# Mutating a minibinder against enhancer of rudimentary homolog

Target, from Batrachochytrium dendrobatidis: MERQTRSWVEQGMKGTLKKDQHTILLLQAETTQRVWADFSTVEQAMEELISYFEHSLKEKAPNKLTLKYQIADFNRYIDTTPDIGCLVFDHETKSYVPHDKTWIKKQVFTMLRGIVVNK

Starting binder, 64 residues: RPWSEEAAELLLGKGEDGAPISAEEREDFRRRLEESDDPAEVIREFVRRIRRALERLGYAASLR

The two are predicted to dock like this:
């Protein structure tokens, strides 16, 4: 039985990922366009980034019935995006910690770990 | 310099005049988190403050 917490991420936690850390994504897809979004967990924020990446792949190949990619394809997407960063809540310091593209790529790698994604 | 780095410095109150979130506000946030019977509400209030600051820095909210 998973345990619920009363924090902003009131859900059970398992594994090494800190799923209940509130996360704010900061994105600049173009020189003047800046967007942000917040999420209850790091995992949810990374899933949104993956969703943005997958959308970009679908736009490039709209007639394909399936979507195939590897972690290297995602990393190239992040590296070519003008800017990406995030603020992640740290329970120990009770403050937000900024993270850059390198950290983000590591999180997604951990989530996808050696997977060829075929959707 | 990456703007996300610059935004983080402004949001986290790196000692600049006109910083959107002051050191006093951040310390109050920490204190309220430790003392509150409802820490989720404290977080939600602080996130609203961050949201307002981001809007002044030119960020638009994204849909999911």
């Amino acid at each position: 039985m998973e345990r619920q917490t009363r924090s902003w991420v009131e859900q059970g936690m398992k594994g090494t990922l800190k799923k209940d850390q509130h996360t704010i994504l900061l994105l600049q897809a173009e020189t003047t366009q800046r967007v942000w979004a917040d999420f209850s967990t790091v995992e949810q924020a990374m899933e949104e980034l993956i969703s943005y990446f997958e959308h970009s792949l679908k736009e490039k190949a709209p007639n394909k019935l399936t979507l195939k990619y590897q972690i290297a394809d995602f990393n190239r997407y992040i590296d070519t995006t003008p800017d990406i960063g995030c603020l992640v809540f740290d329970h120990e310091t009770k403050s937000y910690v900024p993270h850059d593209k390198t950290w983000i790529k590591k999180q997604v790698f951990t989530m996808l770990r050696g997977i060829v994604v075929n959707k | 310099r990456p703007w996300s780095e610059e935004a983080a410095e402004l949001l986290l109150g790196k000692g600049e005049d006109g910083a959107p979130i002051s050191a006093e506000e951040r310390e109050d946030f920490r204190r309220r988190l430790e003392e509150s019977d409802d820490p989720a509400e404290v977080i939600r209030e602080f996130v609203r403050r961050i949201r307002r600051a981001l809007e002044r820095l030119g960020y638009a909210a994204s849909l999911r």

The site spans target strands bearing I24, L26, W36, F89, K94 and Y96, with nearby loops. The binder meets it with three helices and a tail whose backbone pairs with target R34 and W36. All structures and binding outcomes here are computed estimates, and none has been measured. Each mutant is made from, and compared with, the reference: the best binder so far.

## R30->D and R51->Y

True or false: with these mutations, the binder no longer binds as well as the reference.

Result: True, it is predicted to bind less well. In the reference, binder R30 lies against target K94 and binder R51 against target W36. The mutant cannot be placed reliably, so its contacts offer no explanation.

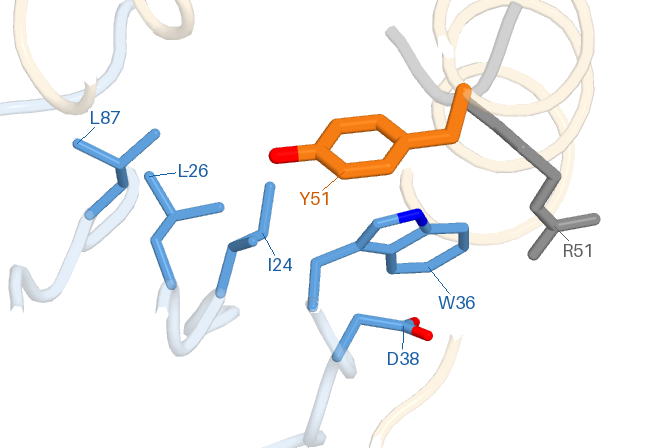
R51->Y near target W36 and D38, with the old side chain gray, the new orange and target residues blue. Dashes in these pictures mark polar contacts in a single prediction; the text follows the consensus of the predictions, so the two can differ.

## I43->M and S62->A

Does this pair tend to improve or spoil binding?

Result: It tends to improve predicted binding, and becomes the reference. In helix 3, flexible M43 keeps target F89 and trades target W8 for H22. In the tail, A62 leaves target V35 but retains its backbone hydrogen bond to W36. Binder R51 gains a salt bridge to target D38, which may help; neither mutation can be credited alone.

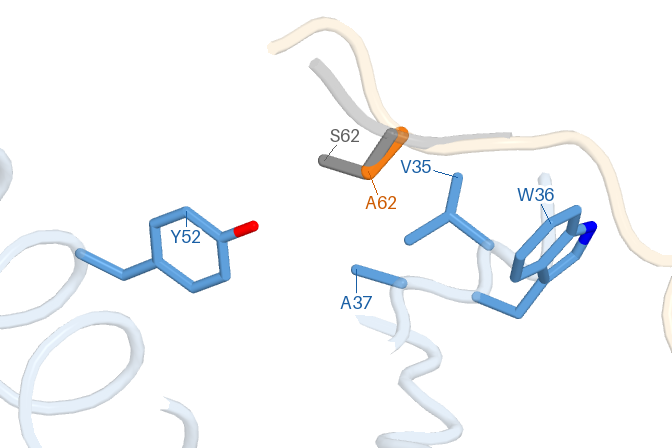
S62->A beside target V35, W36 and A37.

## S4->Y and A60->M

Do these mutations improve affinity?

Result: No, predicted affinity drops. In helix 1, Y4 gives up serine's hydrogen bonding to target D83 and spreads across L26, I84, G85, H99 and D100. In the tail, M60 adds target Q33. Binder L12 loses target P98 and binder I50 loses target I24, so the added bulk may unsettle packing elsewhere.

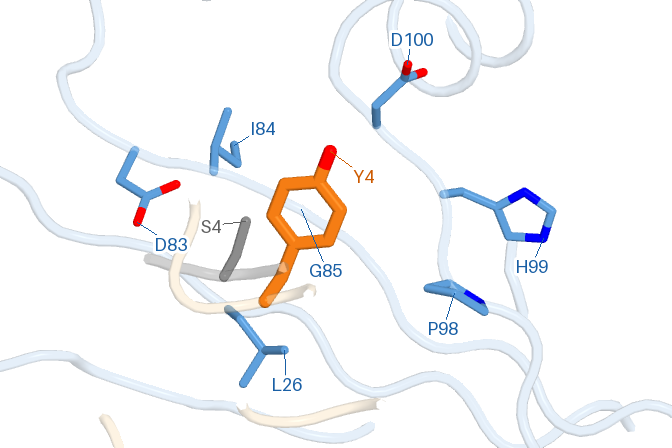
S4->Y among target L26, D83, G85 and H99.

## A7->Y and R30->Y

True or false: this mutant binds less well than the reference.

Result: True, it is predicted to bind far less well. Binder A7 only grazes target L26, and binder R30 rests on target K94. Two large rings may crowd these places, but with no dependable pose that remains a guess.

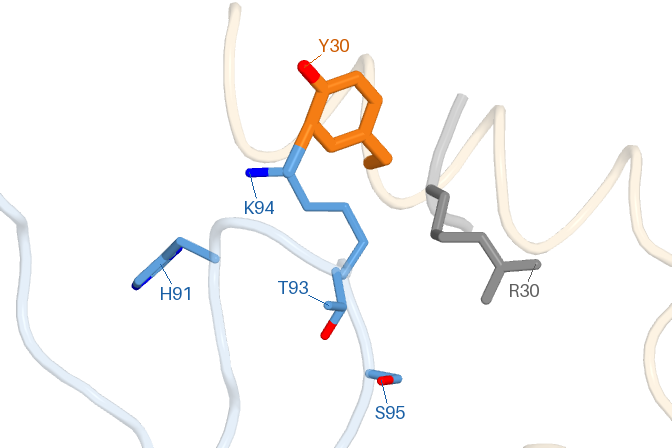
R30->Y near target T93 and K94.

## L12->N and A61->Q

Is this pair likely to help or harm binding?

Result: It helps in the prediction, and becomes the reference. Binder L12 in helix 1 packs on target Y96 and P98; N12 instead meets S95 and Y96, its amide hydrogen-bonding to the Y96 backbone. Q61, like alanine, touches target W36. The pose shifts: binder W3 gains target L26, L27 and V35, while binder S4 releases L26 and D83. The new bond and better-seated tryptophan plausibly contribute, though the mutations are not separated.

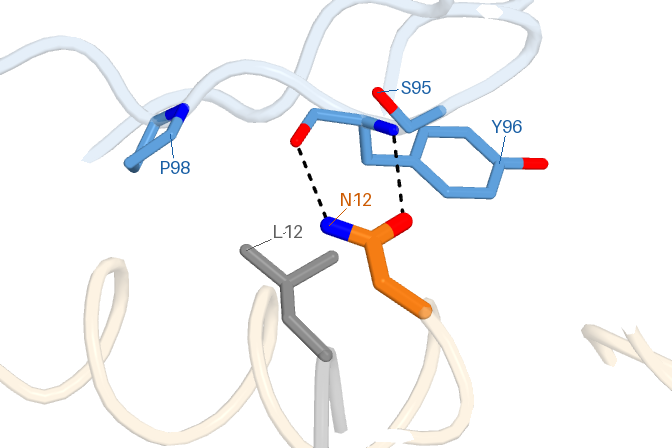
L12->N beside target S95, Y96 and P98.

## R26->F

Does this mutation raise affinity?

Result: Yes, modelled affinity rises, and F26 joins the reference. In helix 2, arginine's hydrogen bond to the target K94 backbone gives way to a ring against target S95. Binder R30 takes up that backbone bonding, and binder L33 gains target F89, although binder F46 loses target Y96. The helix seems to gain packing while keeping a polar anchor.

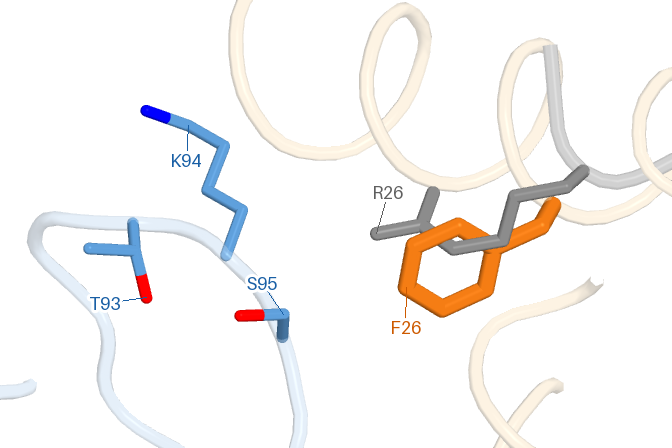
R26->F beside target T93, K94 and S95.

## E9->D and E34->D

True or false: these shorter acids weaken binding.

Result: False; predicted binding is about the same, so the reference stays. Binder position 9 has no lasting target contact either way. In helix 2, D34 keeps glutamate's contact with target K94 and adds a salt bridge.

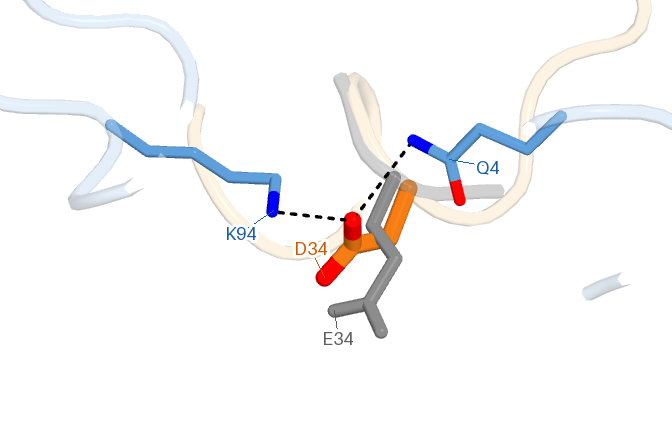
E34->D near target Q4 and K94.

## E34->D

Alone, does this mutation improve or spoil binding?

Result: It seems to do neither in the model. Binder D34 again bridges to target K94. Water may offset the attraction, as it often does for surface charge pairs.

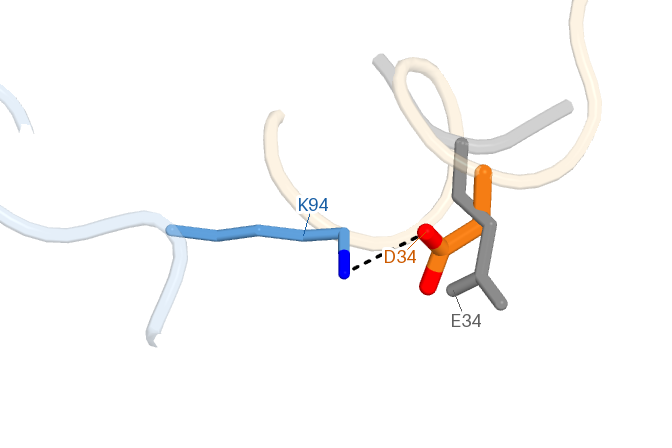
E34->D beside target K94.

## L11->F and F29->L

Does this exchange improve affinity?

Result: No, predicted affinity drops sharply. Binder F11 presses on target I24, L87 and Y96, which leucine only brushes, while L29 loses phenylalanine's contact with target F89. Binder L54 also leaves target I24. Crowding at 11, the missing ring at 29, or both could be responsible.

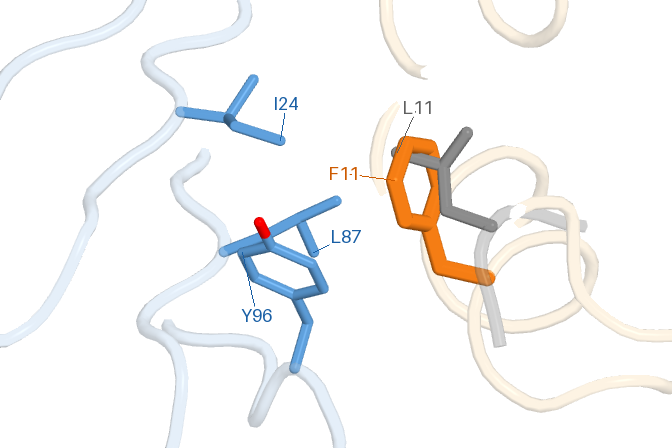
L11->F against target I24, L87 and Y96.

## Y59->M and A60->F

True or false: with this tail, the binder falls behind the reference.

Result: False; it is expected to bind about as well. Binder Y59 touches target R34, whereas M59 also reaches L26, V35 and W36. F60 preserves alanine's contacts, including backbone bonds to target R34 and W36. Binder E6 loses its salt bridge to target R34, perhaps cancelling the extra packing.

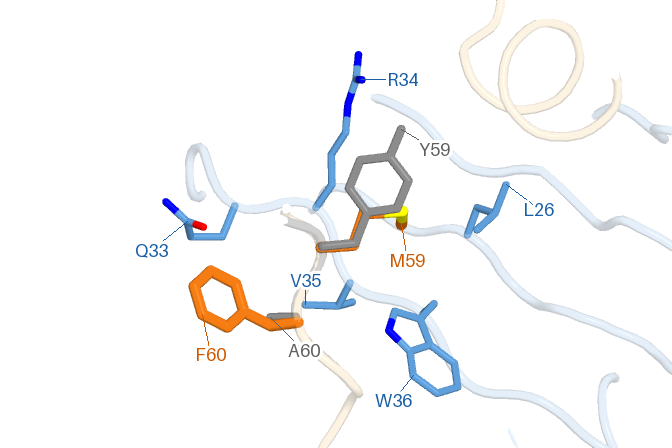
Y59->M and A60->F along target Q33, R34, V35 and W36.

## R30->H and R44->H

Do these histidines tend to improve or spoil binding?

Result: Neither, by prediction. Binder H30 loses arginine's bond to the target T93 backbone but still packs on K94 and bonds to its backbone, which may suffice. Binder L33 loses target F89, and position 44 stays clear of the target.

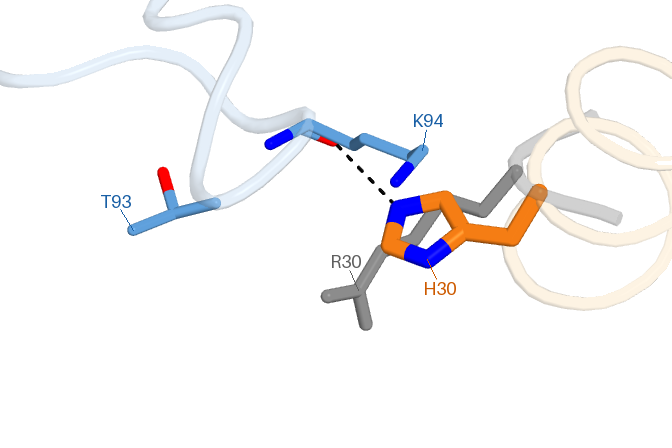
R30->H beside target T93 and K94.

## N12->S and R51->K

Does affinity improve with this pair?

Result: No, computed affinity falls a long way. Binder K51 keeps arginine's packing on target W36 and salt bridge to D38. Binder S12, however, loses target S95 and Y96, while binder W3 loses target L27 and V35. Serine is probably too short to anchor helix 1, although lysine is not cleared.

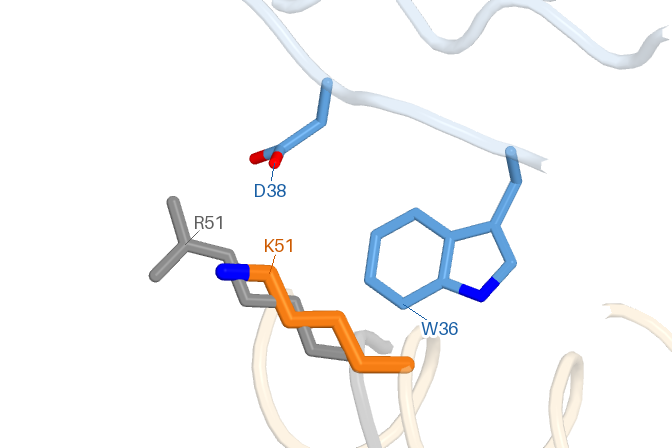
R51->K beside target W36 and D38.

## A19->E

True or false: this mutation weakens binding.

Result: False; modelled binding is about unchanged. Neither residue in this binder loop steadily touches the target, so the charge probably sits in water.

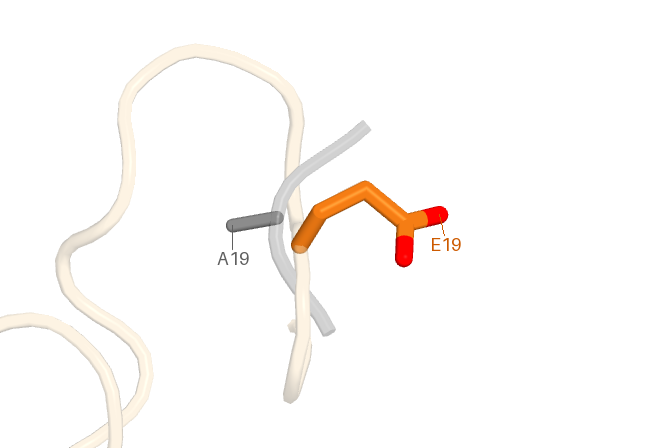
A19->E, with no target residue close enough to draw.

## L63->R

Does this mutation help or hinder binding?

Result: It appears to do neither in the prediction. Near the tail's end, leucine has no steady partner and arginine merely skims target Y52.

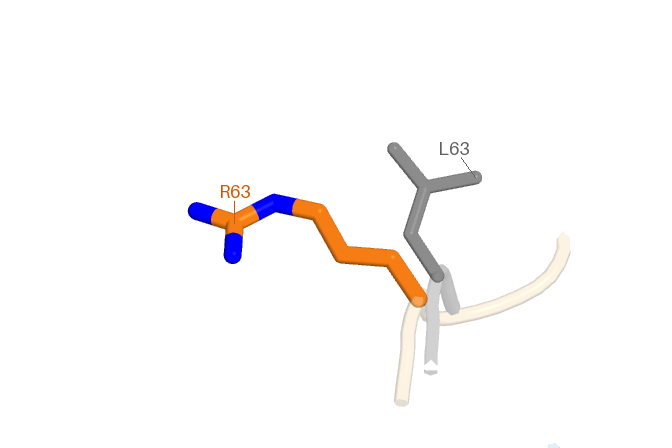
L63->R, with no target residue close enough to draw.

## E34->S and L54->A

Do these smaller side chains improve affinity?

Result: No, predicted affinity is much lower. Binder S34 replaces packing on target K94 with a hydrogen bond. In helix 3, A54 keeps target W36 but cannot reach I24 as leucine does. Binder W3, E6 and A60 also lose contacts. A hydrophobic gap is a likely cause, though neither mutation is tested alone.

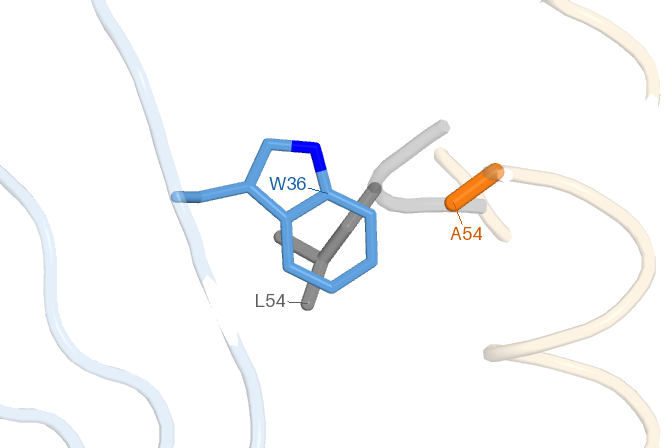
L54->A near target W36, with the old binder laid onto the new pose.

## E9->D

True or false: with this mutation alone, the binder binds less well.

Result: False; it is predicted to bind about as well. Binder position 9 remains without a steady partner. Binder Y59 gains a backbone bond to target W36, with no evident benefit.

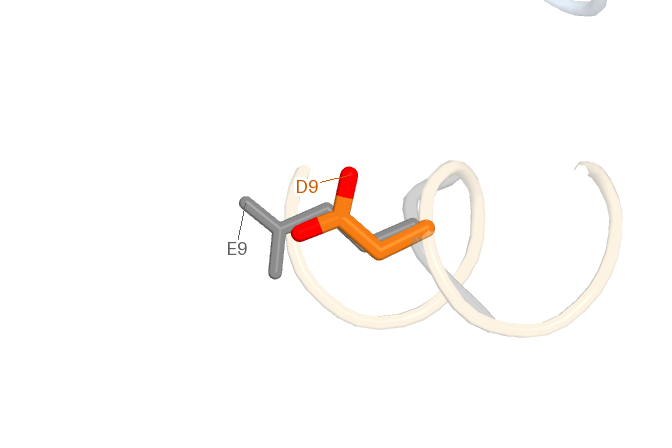
E9->D, with no target residue close enough to draw.

## What the target wants

The best binder carries L12->N, R26->F, I43->M, A61->Q and S62->A. Its modelled interface is confident, and it is predicted to bind far better than the start.

Final binder: RPWSEEAAELLNGKGEDGAPISAEEFEDFRRRLEESDDPAEVMREFVRRIRRALERLGYAQALR

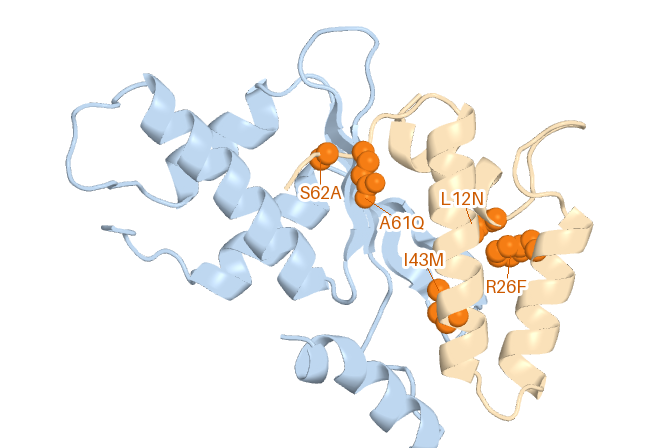
The final complex, with the target pale blue, the binder pale orange and changed side chains as orange spheres.

The predictions favor hydrophobic cover for the target's strands: binder W3 on target L26 and V35, binder F26 on target S95, binder F29 and M43 on target F89, and binder L54 between target I24 and W36.

They also favor hydrogen bonds to the target's backbone, from asparagine at binder 12 to target Y96, arginine or histidine at binder 30 to target K94, and the tail backbone at 60 and 62 to target R34 and W36. Binder R51 supplies a positive partner for target D38.

Changes at binder 9, 19, 44 and 63 make little predicted difference, as does a salt bridge from 34. Judging from paired mutations, the predictions disfavor large rings at binder 4, 7, 11, 30 and 51, aspartate at 30, and smaller side chains at 12, 29 and 54.